Designing a minibinder against an iron-sulfur cluster assembly accessory protein

The target was an iron-sulfur cluster assembly accessory protein from a Gammaproteobacteria bacterium, possibly a single domain of it. Its site centered on the strand running from target E39 through Y40, A41 and I42 to F44, with target R27, K33, R87 and I88 nearby.

Target sequence: MLTITADAAAFIRQSAEQGNAQGLSLRVAAQRKESGEIEYAIGFDEATDDDIEFKTADVKVIVSPVYADLLQNCVMDYAEITPGERRIIFMNPNDPAYVPPTNVSGDVPQK

Starting binder sequence: NRPRRFLFLNIRSGGYDIDIRFDEDGDVSRIEFYDENNNEEYVFDSLDDFEEDILREEDEDLEELLEFLLDYLDFIRRQ

Backbone model:
Amino acid sequence: MLTITADAAAFIRQSAEQGNAQGLSLRVAAQRKESGEIEYAIGFDEATDDDIEFKTADVKVIVSPVYADLLQNCVMDYAEITPGERRIIFMNPNDPAYVPPTNVSGDVPQK
Amino acid sequence: NRPRRFLFLNIRSGGYDIDIRFDEDGDVSRIEFYDENNNEEYVFDSLDDFEEDILREEDEDLEELLEFLLDYLDFIRRQ
Repeated sequence: MLTITADAAAFIRQSAEQGNAQGLSLRVAAQRKESGEIEYAIGFDEATDDDIEFKTADVKVIVSPVYADLLQNCVMDYAEITPGERRIIFMNPNDPAYVPPTNVSGDVPQK
Repeated sequence: NRPRRFLFLNIRSGGYDIDIRFDEDGDVSRIEFYDENNNEEYVFDSLDDFEEDILREEDEDLEELLEFLLDYLDFIRRQ
């Protein structure tokens, strides 16, 4: 299940207002490249009968079943990649480019 | 009245960030391409200009990104 942080939700709601898309849902798509990395697409759209619909952080989200598997446990955030510049990012355990926080406490190499 | 559908499209792949804007008819009107690896940004006024520039680079990663963009645009336009 894809989740959206409060910062990302605020950006999405602001974008919807600026683009006159307040009545639309956020469509999220993901596709695996031949390299194994994942590419993401987001935008505003009307739901169809085939879409998976859910709400997270007070944002209505739609995902085609075609893309849903790659978005499991993914978190969409809006964060500063460089000082003074925020961008949408995807923290996705299904993406080989994603490096999670320290994940092996039994091995402490800094000794 | 404005069209009922507004689609902003953001695509992220391999250190690239593409922000796409659409006009009232649903056609691409602006693309902002950001290369995080080199901290460079380019702006295109149409999808055709973007495609031409990407293909000129002869970079397999960029061509794969373009293919994803075109496949996704085709998907949303069929709905």

The 79-residue binder began with its first strand paired to that target strand, through backbone hydrogen bonds from binder N10 to target I42 and binder R12 to target Y40. Its second helix laid F68, Y72 and F75 against the target. All structures and binding changes described here were predicted by computation, and none was measured. Each step mutated the incumbent, the best design so far.

The binder was first changed by R4->V, in a loop, and Y34->E, in the third strand. What followed for predicted binding was impairment. Binder R4 had only grazed target L24 and E46, and Y34 had no lasting contact. The variant could not be placed reliably on the target, which those sparse contacts did not explain. Both mutations were dropped.

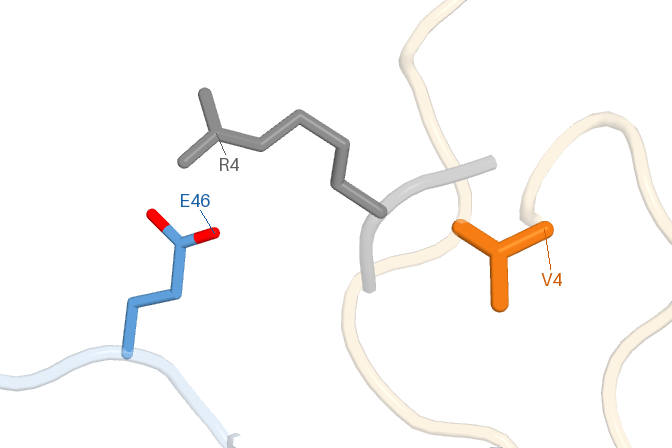
R4->V near target E46, with the variant laid onto the earlier pose, the old side chain in gray, the new one in orange and target residues in blue. The close-ups each come from a single predicted structure, whose polar contacts are dashed; the discussion ignores those that don't recur across predictions.

Per the model, L9->M in the first strand probably left recognition of the target intact. The leucine had rested on target A41, whereas the more flexible methionine only brushed target I42, and binder F75 lost touch with target Y67. The starting design remained the incumbent.

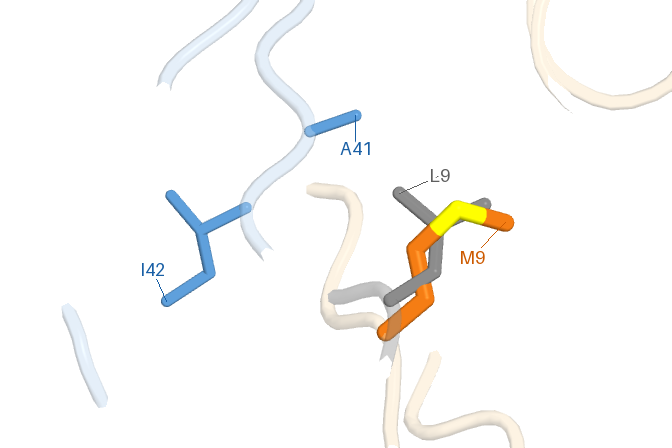
L9->M beside target A41 and I42.

Predicted affinity improved after Y72->F and F75->Y, both in the second helix. Binder residue 72 kept target A29 and A41 and exchanged target Y67 for R27, while residue 75 moved from target S64 and Y67 to R27. A plain ring may have suited the small, nonpolar alanines, with the hydroxyl better placed near arginine, although neither mutation was tested alone. Both were carried forward.

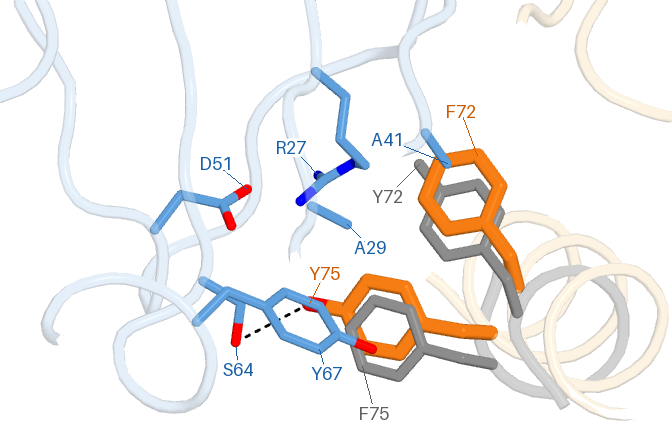
Y72->F and F75->Y with target R27, A29, A41, D51, S64 and Y67.

For the N10->I variant, binding was expected to be stronger than the incumbent's. The asparagine, in the first strand, had lain against target I42 and shared a backbone hydrogen bond with it; the isoleucine sat against target A41. Binder Y75 gained a hydrogen bond to target R27, while binder E36 lost a salt bridge to target R87. Isoleucine favors strands and plausibly suited this nonpolar stretch better than an amide. The mutation was kept.

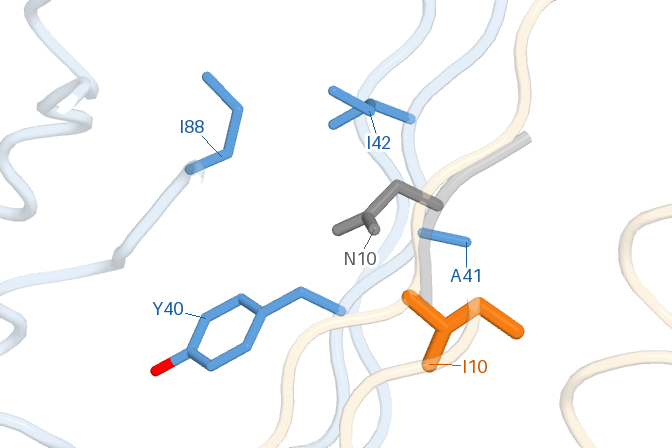
N10->I with target Y40, A41, I42 and I88.

Against the incumbent, L65->D with F68->Y in the second helix likely lost on binding. Binder F68 had covered target A30, Q31, E39, Y40 and A41, but the tyrosine made only glancing contact with target Q31, E34 and E39 as the binder shifted. Binder D65 formed a salt bridge with target K33, where leucine had merely skimmed target E39. The new charge pair apparently could not repay the lost packing, and neither mutation was retained.

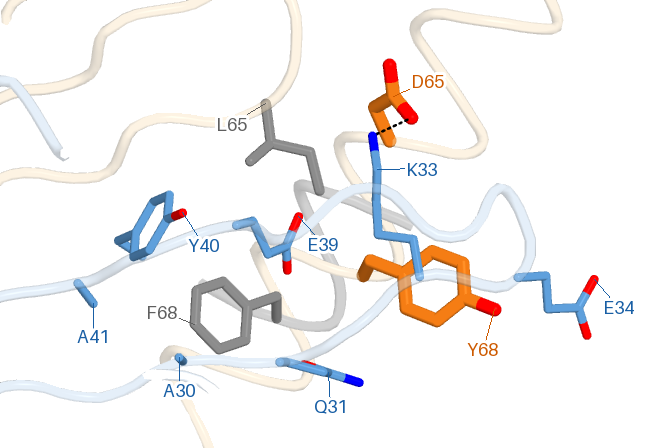
F68->Y and L65->D with target A30, Q31, K33, E34, E39, Y40 and A41.

Put simply, S13->K with F68->L was predicted to make the binder stick far less tightly, and no dependable pose emerged. Binder S13, in the first strand, had no stable contact in this incumbent, while F68 had a broad footprint around target Y40 and A41. Leucine may have been too small to replace the ring, but the long, charged lysine could also have contributed. The pair was discarded.

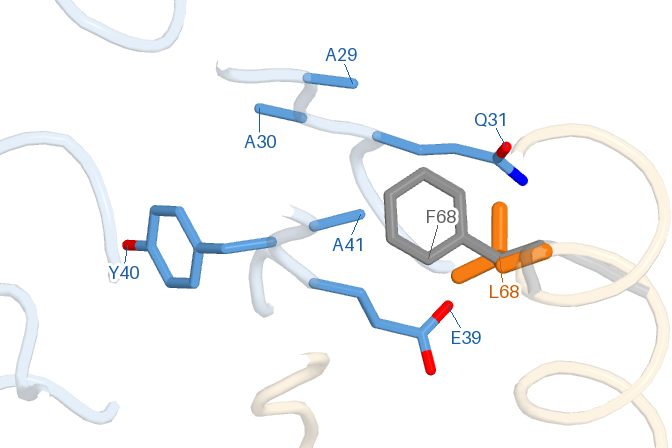
F68->L, laid onto the earlier pose, with target A29, A30, Q31, E39, Y40 and A41.

The first strand was then changed by I11->V and R12->F, and the computed consequence was impaired binding. Binder I11 had held the backbone hydrogen bond to target Y40 and nestled against target I88 and F90; valine scarcely reached Y40. Binder F12 took over the contact with target Y40, I88 and F90, where arginine had only grazed target E37 and E39. The pose shifted, however, and the second helix lost contacts with target A30 and I42. Filling the patch this way seemed to cost too much elsewhere, and the incumbent stood.

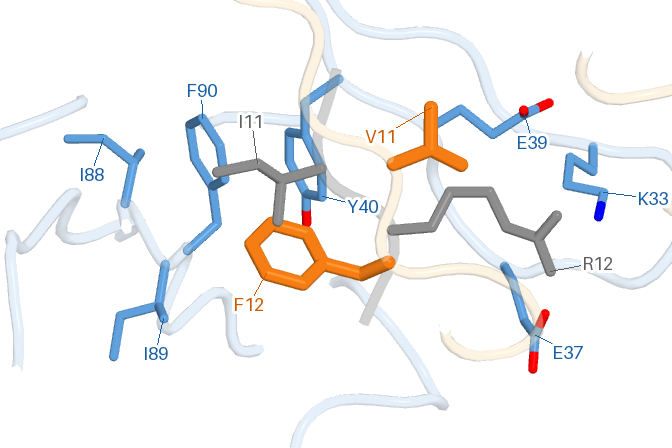
R12->F and I11->V with target K33, E37, E39, Y40, I88, I89 and F90.

According to the model, E64->R with F72->Y in the second helix probably impaired recognition. Binder E64 had leaned on target K33 and hydrogen-bonded to the backbone of target E34, whereas arginine found no steady partner, perhaps repelled by the lysine. Binder Y72 kept target A29 and A41 but lost R27 and I42, and binder Y75 also let go of target R27. Either mutation could have been responsible, and both were dropped.

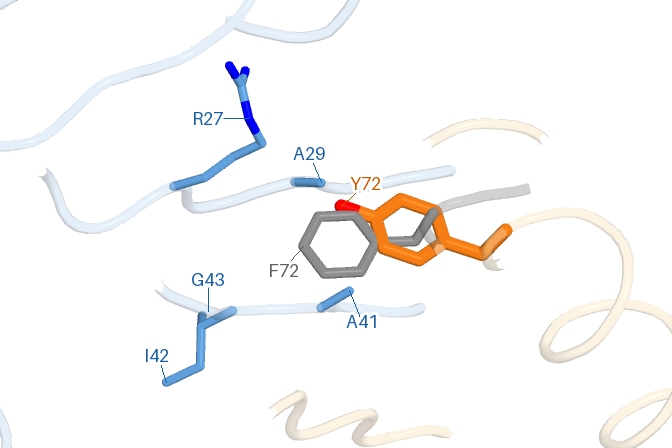
F72->Y with target R27, A29, A41, I42 and G43.

Modelled affinity was about the same after Y34->H in the third strand and D61->K in the second helix. Like the tyrosine, binder H34 lay against target R87, and it added a hydrogen bond. Binder K61 lost the aspartate's faint contact with target K33. One ring seemed able to stand in for another, but the incumbent was not replaced.

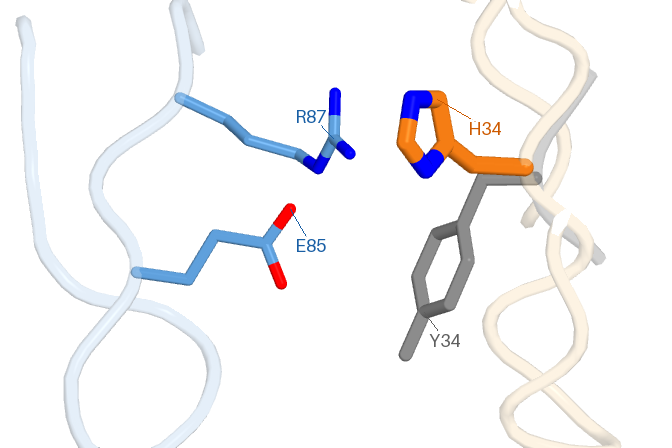
Y34->H beside target E85 and R87.

For the G26->N variant, expected binding was on par with the incumbent's. This binder loop position made no lasting target contact with either residue, which probably explained the indifference. Glycine stayed.

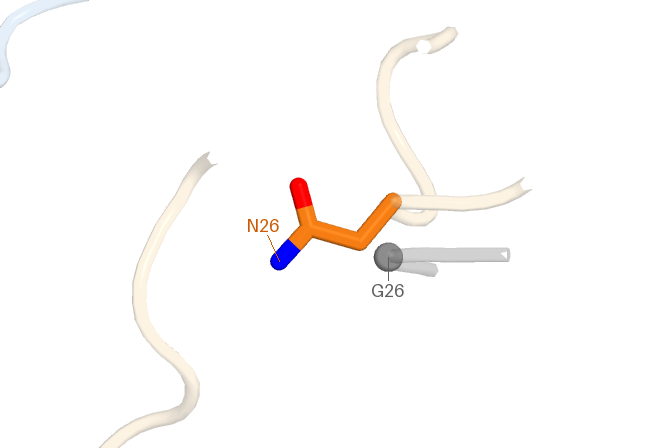
G26->N, with no target residue close enough to be drawn.

Set against the incumbent, I11->F with Y34->M likely lost on binding. Binder F11 rested on target A41, giving up the isoleucine's backbone bond to target Y40 and its contact with target I88 and F90. Binder M34 only brushed target E85 and R87, where tyrosine had lain against R87. Both positions appeared to fit less well, so the blame could not be divided. Neither mutation was kept.

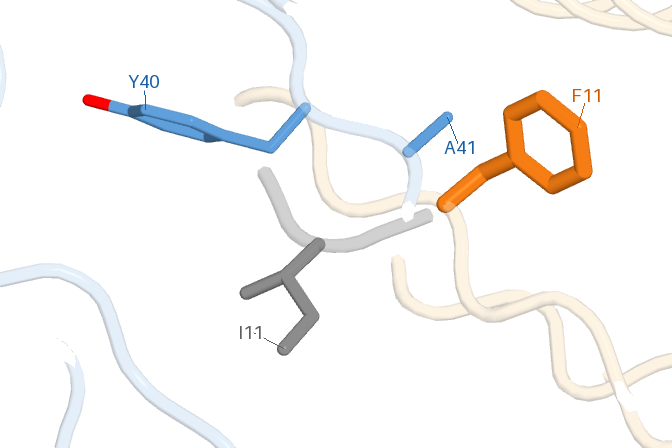
I11->F with target Y40 and A41, the old binder laid onto the new pose.

In plain terms, E64->P with F68->M was predicted to make the binder stick much less tightly, and the model could not settle on a pose. Proline removed the glutamate that had met target K33 and E34, and it tends to disrupt helices. Methionine removed the flat ring that had spread across target Q31 and E39 to A41. Either could have undermined the second helix's grip, and the pair was rejected.

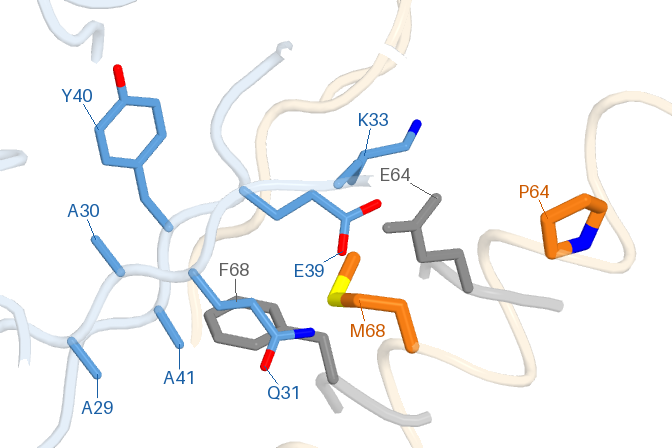
F68->M and E64->P with target A29, A30, Q31, K33, E39, Y40 and A41.

The binder was next changed by F6->G, in a loop, and R12->I, in the first strand. What followed was a predicted enhancement of binding. Binder G6 gave up the ring's contact with target L24 and F44 and only skimmed target S15, Q18 and G19. Binder I12 replaced the arginine's weak contacts with a backbone hydrogen bond to target Y40 and packing against target Y40, I88 and F90. Phenylalanine had reached that patch too, but without the backbone bond, so a compact, branched side chain may have fitted the strand pairing better. The two mutations were never separated, and both went forward.

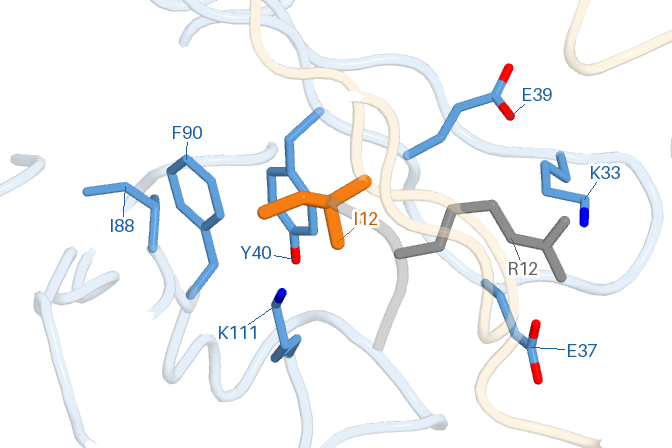
R12->I with target K33, E37, E39, Y40, I88, F90 and K111.

Per the model, S13->E probably impaired recognition severely, leaving no trustworthy pose. In this incumbent binder S13 sat against target E39 and hydrogen-bonded to it, so glutamate would have brought like charges together. Since the earlier variant carrying lysine had also fared badly, size may have mattered as well as charge. Serine was retained.

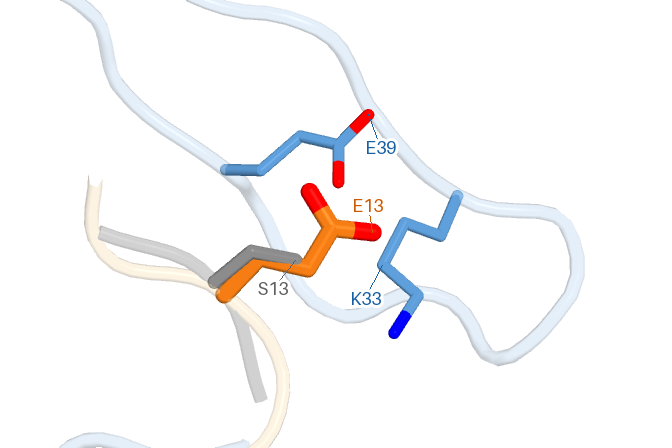
S13->E, laid onto the earlier pose, with target K33 and E39.

Computed affinity improved after L9->I. Both residues made only marginal contact with target I42, so the contacts did not explain the gain. Branching close to the backbone, which leucine and methionine lack, may have steadied the binder's first strand. The variant became the incumbent.

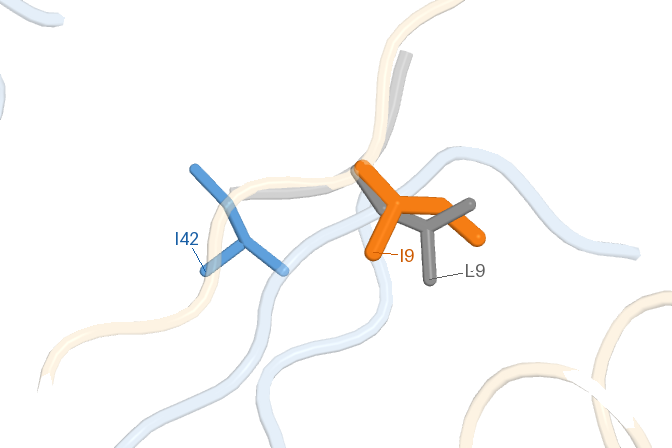
L9->I beside target I42.

With I10->W in the first strand and G14->Y in the following loop, binding was expected to match the incumbent's. Binder I10 by now lay against target F11 and I42, with a backbone bond to I42; tryptophan kept these and added target S15 and F44. Binder Y14 settled against target E37 and A97, where glycine had only grazed target K33 and E37. However, binder S13 lost its hydrogen bond to target E39, which may have offset the extra packing. Neither mutation was adopted.

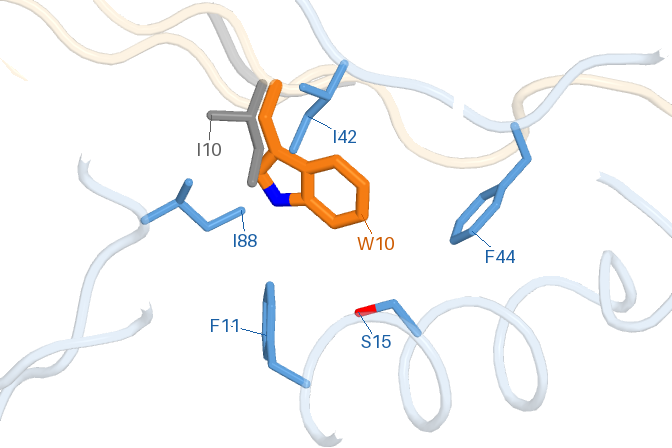
I10->W with target F11, S15, I42, F44 and I88.

The best design overall carried F6->G, L9->I, N10->I, R12->I, Y72->F and F75->Y. It was predicted to bind far better than the start, with a confidently modelled interface.

Final binder sequence: NRPRRGLFIIIISGGYDIDIRFDEDGDVSRIEFYDENNNEEYVFDSLDDFEEDILREEDEDLEELLEFLLDFLDYIRRQ

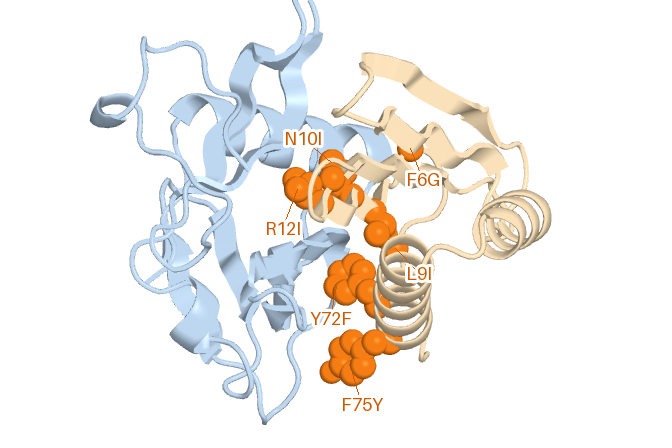
The whole final complex, with the target in pale blue, the binder in pale orange and side chains that differ from the start as orange spheres.

For this target, the predictions favored a binder strand with backbone bonds to target I42 and Y40 and branched, nonpolar side chains at binder positions 9 to 12. Binder F8 and I10 covered the surface around target F11 and I42, while binder I12 met target Y40, I88 and F90. Binder position 13 did best as a small serine beside target E39, and position 34 as a ring against target R87. On the helix, the favored design had E64 beside target K33, phenylalanines at 68 and 72 over the region around target A41, and Y75 against target R27, though these preferences came from paired mutations.

The predictions argued against a long, charged residue at binder position 13, most clearly glutamate. Variants that replaced binder I11, E64 or F68 also fared worse, always alongside a second mutation. Extra bulk or a new salt bridge did not by itself mark a better design, and the favored changes were those that left both the strand and the helix seated on the target.